# Fitting a helical minibinder to a Paracoccaceae drug:proton antiporter

The binder covers a stretch of β-strands on its target, a Paracoccaceae protein annotated as a drug:proton antiporter. Aromatic and aliphatic side chains fill the middle of this surface, with polar loops and charged residues around them. The 78-residue minibinder lays its second and third helices across it.

Target sequence: MLLTEADTAPCDKASIATKEATMKSTPMIIHYVTDIAASTAFYADALNAPVLYEADDFTMLKLGDGARLGLWRRSEVQPPAGDAQPGASELNAVAPDLTALTALHDRLAGQGATILHPVMALPFGQAFMLADPDGHRLRVYVPAADPQ

Starting binder: QLLEALAAQVPGMNEEEFKQFMKELHEEFMAELKRLIKENPDLSPEEEFELQAYAPNFMQQLMDAYEEYLEKAEKKNQ

Computed backbone of the complex, before any changes:
């Protein structure tokens, strides 16, 4: 049924729109997650990211002006994710200042997030790193104060 | 036809209405895909993949079209 023209109409138009969108398309990184609602709340807070929409098996969040983050229920991902595990990549984000960075760290840690390293001074600035509910890595930092 | 009907609904929506529209569209599309897969047990794994893999990309294309519409509308009002 879905493979007929009538039942694949959204898919056919998506294919056409995809060709046109490749000229003006926004990149999206997709994380495979176990619990959509939990991960949506985590990233909306941790990245201060607007939720564009949240469905049962997928959430789309805005990442600044030029990217998107998708959260896709891992059990429904196609092709299946198999043995692939989170933790081999990271999202990297900037906090406005050390006060905001520390408040975010404390809030997420207080909510039970796994802190991979605490707020600390590094050559590029003040940073901490944590894991999301599934183990995807996020580093948040404040760049060094005088980049000139 | 479906994309055209969807596009016709977008220009009258505020942000909250659009989020709800996208949520409902996504869920209705996925429910229909799941129903069709269940009703067609002879589908190959490849055919099931093709059906299920479209949802994120379809929604991405619709979001791109909506943002492009908003940009064009903003420019006309300047």
């Amino acid at each position: 049924m879905l493979l007929t023209e009538a039942d694949t109409a959204p898919c056919d138009k998506a294919s056409i729109a995809t060709k046109e969108a490749t000229m003006k398309s926004t990149p999206m990184i997709i994380h495979y997650v176990t619990d959509i609602a939990a991960s949506t709340a985590f990233y909306a807070d941790a990245l201060n990211a607007p939720v564009l929409y949240e469905a049962d098996d997928f959430t789309m969040l805005k990442l600044g002006d030029g990217a998107r983050l998708g959260l896709w229920r891992r059990s429904e991902v196609q092709p299946p994710a198999g043995d692939a595990q989170p933790g081999a990549s990271e999202l990297n984000a900037v906090a406005p200042d050390l006060t905001a960075l520390t408040a975010l760290h404390d809030r997420l840690a207080g909510q039970g997030a796994t802190i991979l390293h605490p707020v600390m001074a590094l050559p590029f600035g003040q940073a901490f790193m944590l894991a999301d509910p599934d183990g995807h890595r996020l580093r948040v930092y404040v760049p060094a104060a005088d980049p000139q | 036809q479906l994309l055209e009907a969807l596009a016709a609904q977008v220009p009258g929506m505020n942000e909250e209405e659009f989020k709800q529209f996208m949520k409902e569209l996504h869920e209705e599309f996925m429910a229909e895909l799941k129903r069709l897969i269940k009703e067609n047990p002879d589908l190959s794994p490849e055919e099931e993949f093709e059906l299920q893999a479209y949802a994120p990309n379809f929604m991405q294309q619709l979001m791109d079209a909506y943002e492009e519409y908003l940009e064009k509308a903003e420019k006309k009002n300047q």

All structures and binding effects here are computed, not measured. Each step makes one or two replacements in the binder and compares the variant with the running best.

## Helix 3 and the binder's periphery

Step 1 makes P45→E + Q60→N, and predicted engagement of the target intensifies. Both sit in helix 3, where position 45 has no lasting contact before or after. N60, like the glutamine, rests on target M28 and hydrogen-bonds to target R68 and the T26 backbone, but it adds a backbone hydrogen bond with R68. The pose shifts, and binder D64 also reaches the target T26 backbone. The shorter amide may draw the helix closer, though neither replacement is tested alone. Both are carried forward.

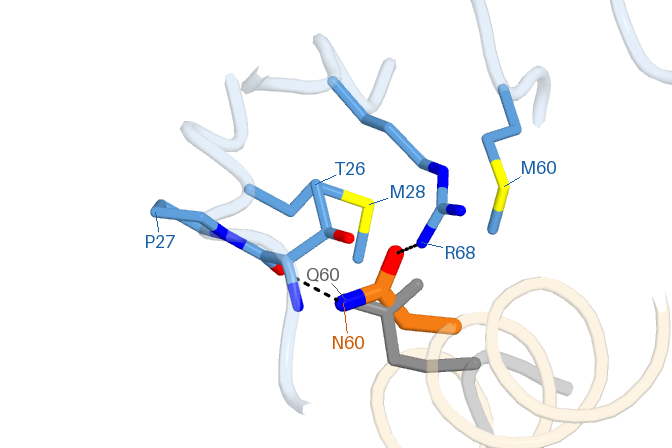
Q60→N, with the old side chain in gray, the new one in orange, and target T26, P27, M28, M60 and R68 in blue. Dashes in these pictures mark polar contacts in a single prediction; only those that persist from model to model count as bonds in the text.

In step 2, should Q9→I + E15→K be made, recognition of the target is predicted to continue about unaltered. The pose moves, but these positions in helices 1 and 2 hold no stable contact in either form, which probably explains the indifference. The running best stays.

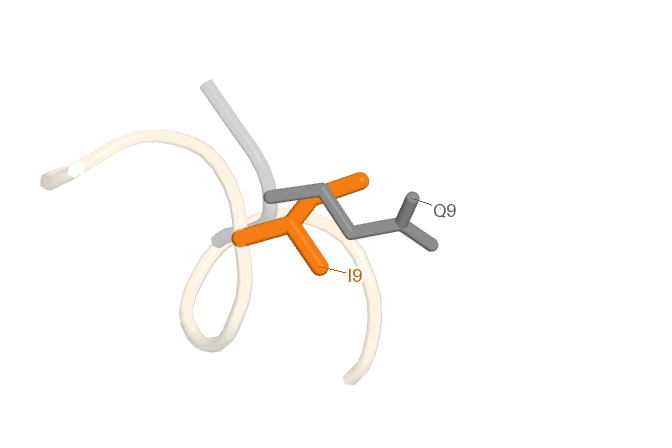
Q9→I, with the old binder laid onto the new pose and no target residue near enough to draw.

Introduced into the running best in step 3, Q1→R + L25→N produces a loss in predicted binding. Neither the N-terminal residue nor position 25 in helix 2 steadily touches the target, and binder K34 even gains a salt bridge to target E76, so the contacts do not explain the loss. The pair is dropped.

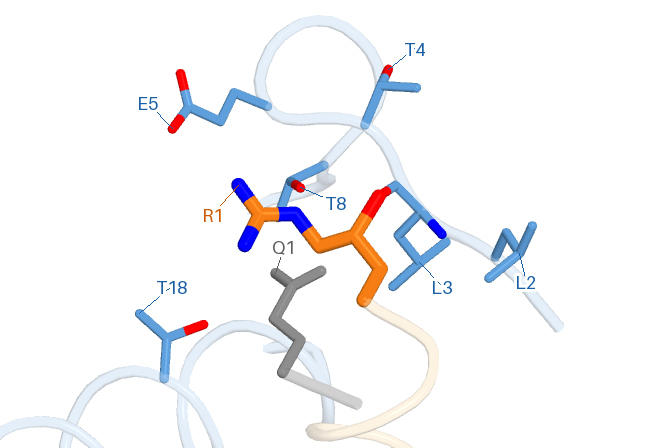
Q1→R, with the old binder laid onto the new pose, near target L2, L3, T4, E5, T8 and T18.

## The aromatic patch and the basic rim

In step 4, H26→M + F49→I is predicted to be strongly detrimental to binding, relative to the running best. H26, in helix 2, hydrogen-bonds to target Y53 and D57 while nestling against Y53, A55 and F58. Methionine keeps only the packing with target Y53. In helix 3, F49 lies over target Q78 and P79, whereas isoleucine reaches only Q78. The pose shifts and binder M22 leaves target Y53. Losing a ring that both packs and hydrogen-bonds is a plausible cause, but either replacement may contribute. Neither is kept.

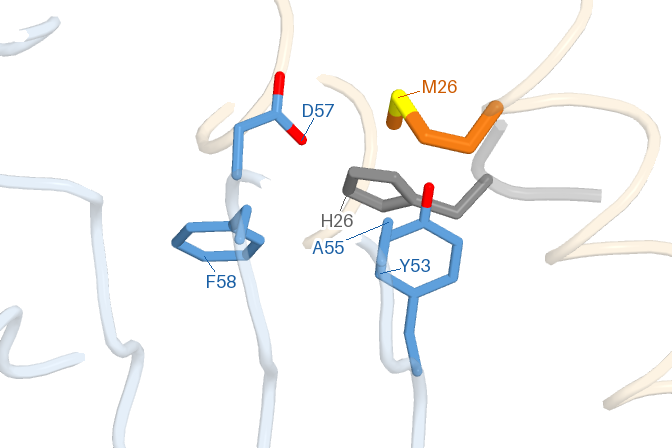
H26→M among target Y53, A55, D57 and F58.

In the presence of E68→D, step 5, modelled binding appears essentially unaffected. The glutamate in helix 3 leans on target K24, and the shorter aspartate gives up that contact. As the pose adjusts, binder K23 settles against target E54 and A55, perhaps compensating. E68 remains.

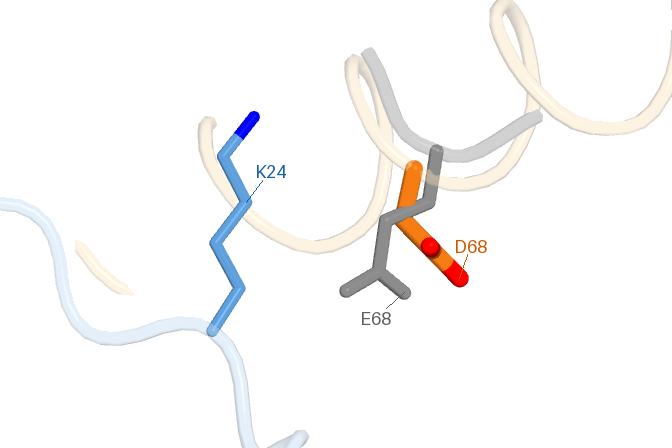
E68→D beside target K24.

Step 6 makes K19→L + H26→R, both in helix 2, and predicted engagement wanes sharply. Binder K19 donates a hydrogen bond to the target V51 backbone, which the leucine side chain cannot do, and L19 merely grazes target L52. R26 forms a salt bridge with target D57 and still lies against Y53, but loses histidine's hydrogen bond to Y53 and its packing with A55 and F58. The pose shifts, and the new charge pair seems unable to make up for the lost fit. Both are discarded.

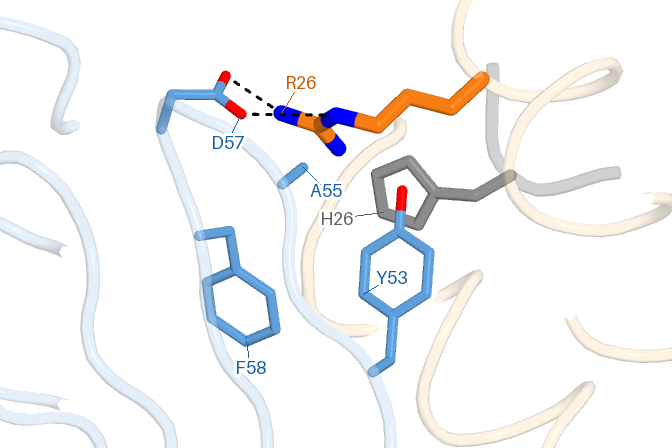
H26→R among target Y53, A55, D57 and F58.

In step 7, should D64→L be made, recognition is expected to deteriorate severely. This aspartate in helix 3 hydrogen-bonds to the side chain and backbone of target T26, pairs with target R68 and touches target K24. With leucine, the binder cannot be placed reliably on the target. Because the replacement comes alone, it points directly to position 64, where the basic, polar rim probably needs a carboxylate. D64 stays.

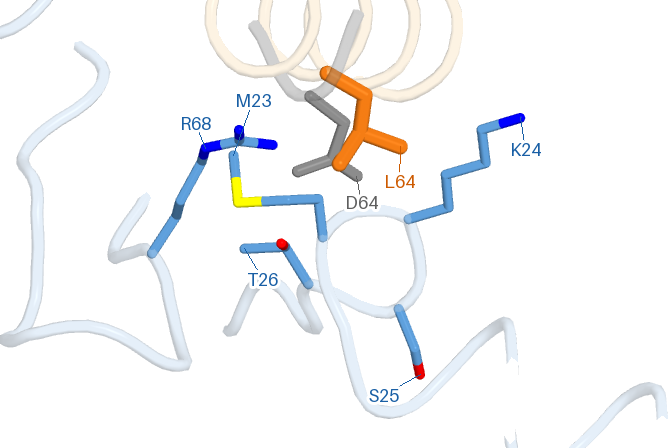
D64→L near target M23, K24, S25, T26 and R68.

## Around target F58, W72 and Q78

Introduced in step 8, F29→Y produces little net change in predicted binding. Neither ring at this helix 2 position makes a lasting target contact, so the added hydroxyl seems to have no partner there. A shift in pose brings binder P56 against target I30 without evident benefit, and F29 is retained.

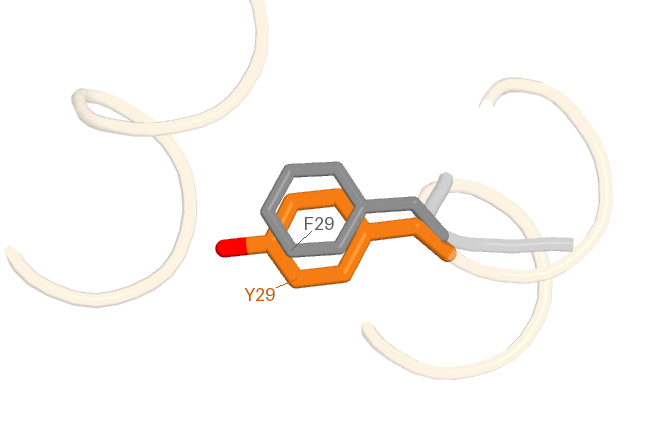
F29→Y, with the old binder laid onto the new pose and no target residue within drawing distance.

In step 9, R35→F + F49→M is predicted to be roughly neutral for binding. Position 35, in helix 2, has no stable contact either way. M49 keeps phenylalanine's contact with target P79 but not with Q78, suggesting that a flexible hydrophobic chain can stand in for the ring. The running best is unchanged.

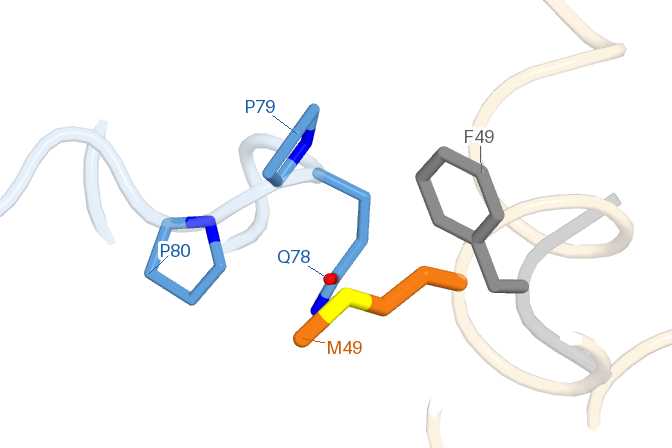
F49→M beside target Q78, P79 and P80.

In the presence of P56→I, step 10, modelled binding appears enhanced. Both residues sit against target F58 and W72, but the pose shifts, and binder Q52 now meets target W72 and hydrogen-bonds to the backbone of target E76 and Q78. Proline lacks the backbone NH that a helix uses for its own hydrogen bonds. Isoleucine may therefore regularize helix 3 while offering the aromatic rings more nonpolar surface. I56 is carried forward.

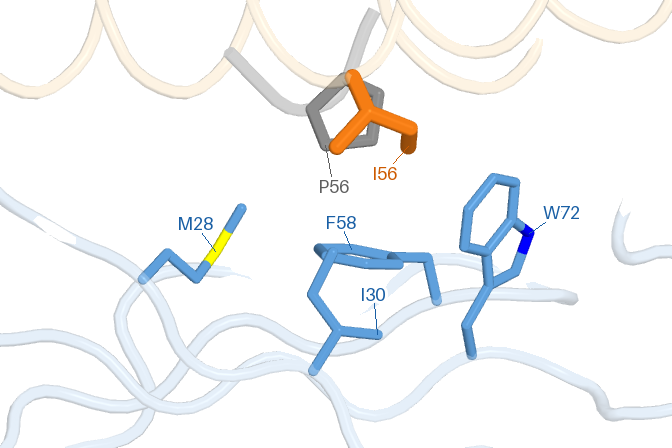
P56→I facing target M28, I30, F58 and W72.

Step 11 makes L3→F + E48→Q, and predicted engagement strengthens. Position 3, in helix 1, has no steady partner on the target in either form. In helix 3, E48 only brushes target Q78, whereas the neutral glutamine packs against it. Farther along, binder E67 gains a salt bridge to target K62. An uncharged amide may suit the target's Q78 loop better, although an indirect effect of F3 cannot be excluded. Both join the running best.

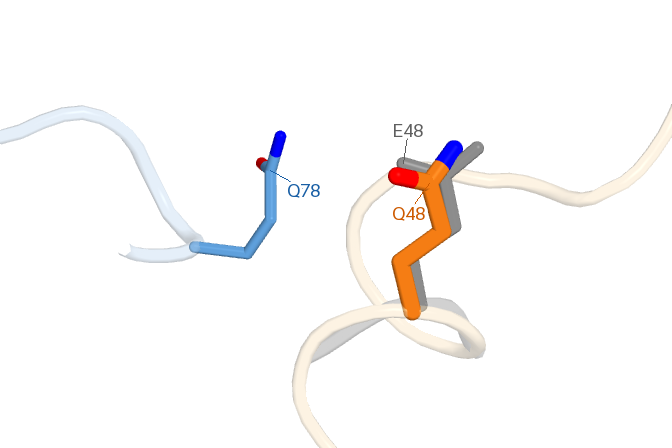
E48→Q beside target Q78, with the old binder laid onto the new pose.

## Polar contacts along helices 2 and 3

In step 12, should F49→L + D64→E be made, recognition is predicted to deteriorate greatly. L49 keeps target P79 but loses Q78. E64 still bonds to target T26 and R68, yet gives up the T26 backbone and K24. In the shifted pose, binder Y54 and Q61 meet target I16 and M23, respectively, while binder E27 leaves target A55 and D56, and binder Q48 leaves target Q78. Since position 49 tolerates a similar loss of contact in step 9, glutamate's extra length is the likelier cause, though it is not isolated. The pair is rejected.

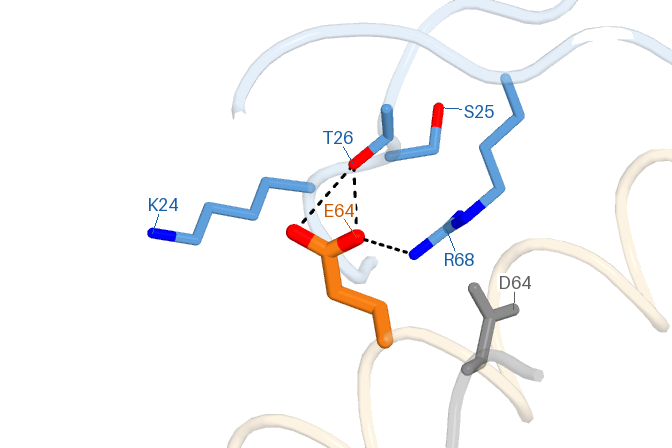
D64→E near target K24, S25, T26 and R68.

Introduced in step 13, I56→L + D64→R produces a large loss in predicted binding. L56 preserves the packing with target F58 and W72. R64, however, loses the aspartate's network and brings a positive charge close to target K24. The pose moves, parting binder N60 from target M28 and binder E67 from target K62. Lost bonds and repulsion at position 64 probably dominate. Neither replacement is kept.

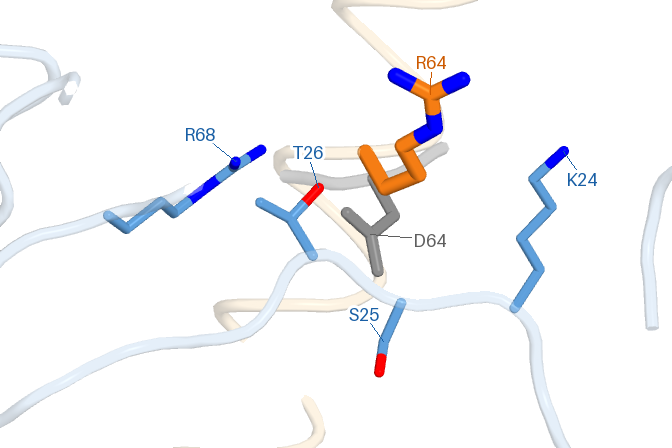
D64→R near target K24, S25, T26 and R68.

In step 14, K19→M + E45→Q is expected to be highly detrimental to binding. Methionine loses the lysine's hydrogen bond to the target V51 backbone and only skims target V51, L52 and Y53. Q45 hydrogen-bonds to target Q78, which glutamate hardly reaches. As the pose shifts, binder F49 gains target W72 and V77, and binder Q52 gains a hydrogen bond to target E76, but binder E27 and Q48 lose their contacts. As in step 6, the lysine may be needed to hold helix 2 in place. The running best stands.

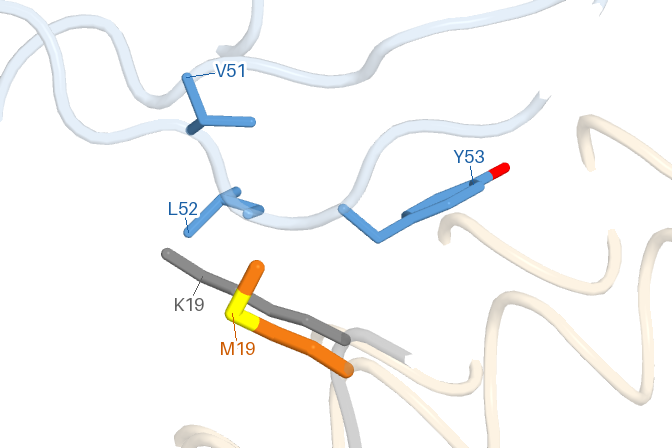
K19→M alongside target V51, L52 and Y53.

In the presence of K34→Y + E67→Q, step 15, modelled binding appears diminished. In helix 2, K34 scarcely reaches target E76, while tyrosine rests on it and hydrogen-bonds to both it and target D57. In helix 3, Q67 trades salt bridges with target K62 and R68 for a hydrogen bond to R68. The pose shifts and binder D64 slips off target K24. The lost charge, the altered seating or both may outweigh tyrosine's new contacts. The pair is dropped.

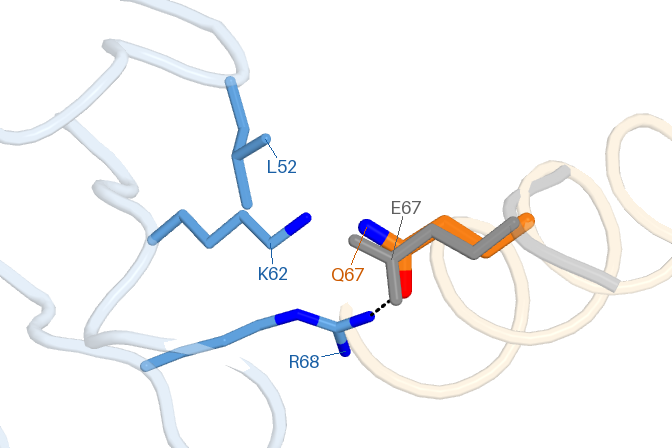
E67→Q near target L52, K62 and R68.

Step 16 makes Q52→Y + E67→L, and predicted engagement persists about unchanged. Y52, in helix 3, still touches target Q78 but loses target W72 and the glutamine's bonds to the loop backbone. L67 forms no salt bridges and just grazes target R68. With the change of pose, binder Q48, I56 and M59 also lose target Q78, F58 and Y53, respectively. The contacts do not explain this tolerance, which cautions against blaming step 15 on the lost charge alone. Neither replacement is adopted.

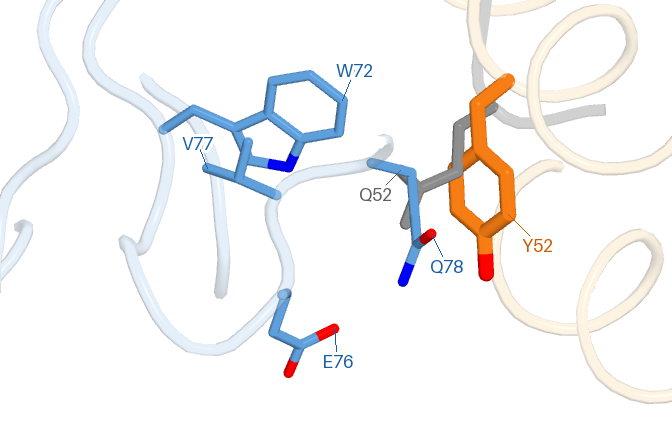
Q52→Y beside target W72, E76, V77 and Q78.

In step 17, should I56→V + D64→R be made, recognition is predicted to deteriorate steeply. No reliable pose emerges, so it is unclear whether valine keeps isoleucine's hold on target F58 and W72. Given steps 7 and 13, removing the aspartate from the basic rim is the probable cause. The variant is set aside.

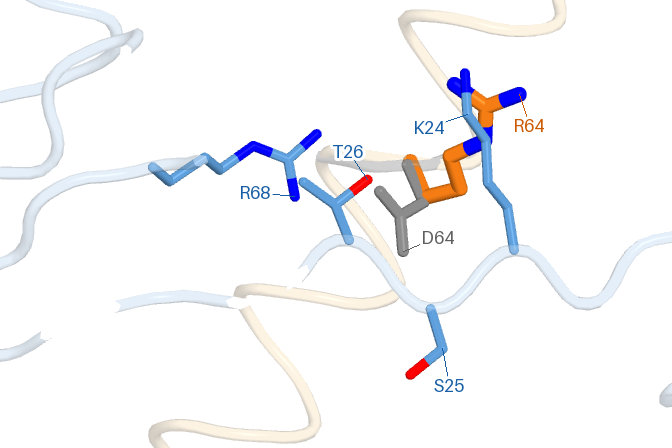
D64→R near target K24, S25, T26 and R68, with the variant laid onto the earlier design's pose.

## The whole interface

The overall best is the design from step 11, carrying L3→F + P45→E + E48→Q + P56→I + Q60→N. Its interface is modelled with confidence, and its predicted binding is far better than that of the starting binder.

Final binder: QLFEALAAQVPGMNEEEFKQFMKELHEEFMAELKRLIKENPDLSEEEQFELQAYAINFMNQLMDAYEEYLEKAEKKNQ

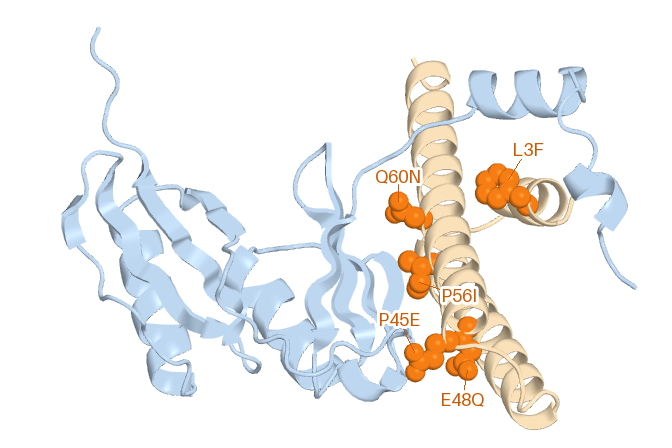
The final complex, with the target in pale blue, the binder in pale orange and the side chains that differ from the start as orange spheres.

The predictions most clearly favor aspartate at binder position 64, facing target K24, T26 and R68. At position 56 they prefer isoleucine to proline against target F58 and W72. They also favor histidine at 26, by target Y53 and D57, and lysine at 19, by the target V51 backbone, though that evidence comes from paired replacements. The same caveat applies to the neutral amides at binder positions 48 and 60.

Around these, binder M22, M59 and M63 supply nonpolar packing and binder E27 bonds to the target D56 backbone, none of them tested by replacement. Binder F49, Q52 and E67 also make contacts, but each changes in a variant without a clear predicted cost.

The predictions argue against a hydrophobic or positive side chain at position 64, and probably even a longer acid. They also discourage giving up the hydrogen bonds at positions 19 and 26. Polar groups of suitable length around a nonpolar center appear to matter more to this target than extra contacts alone.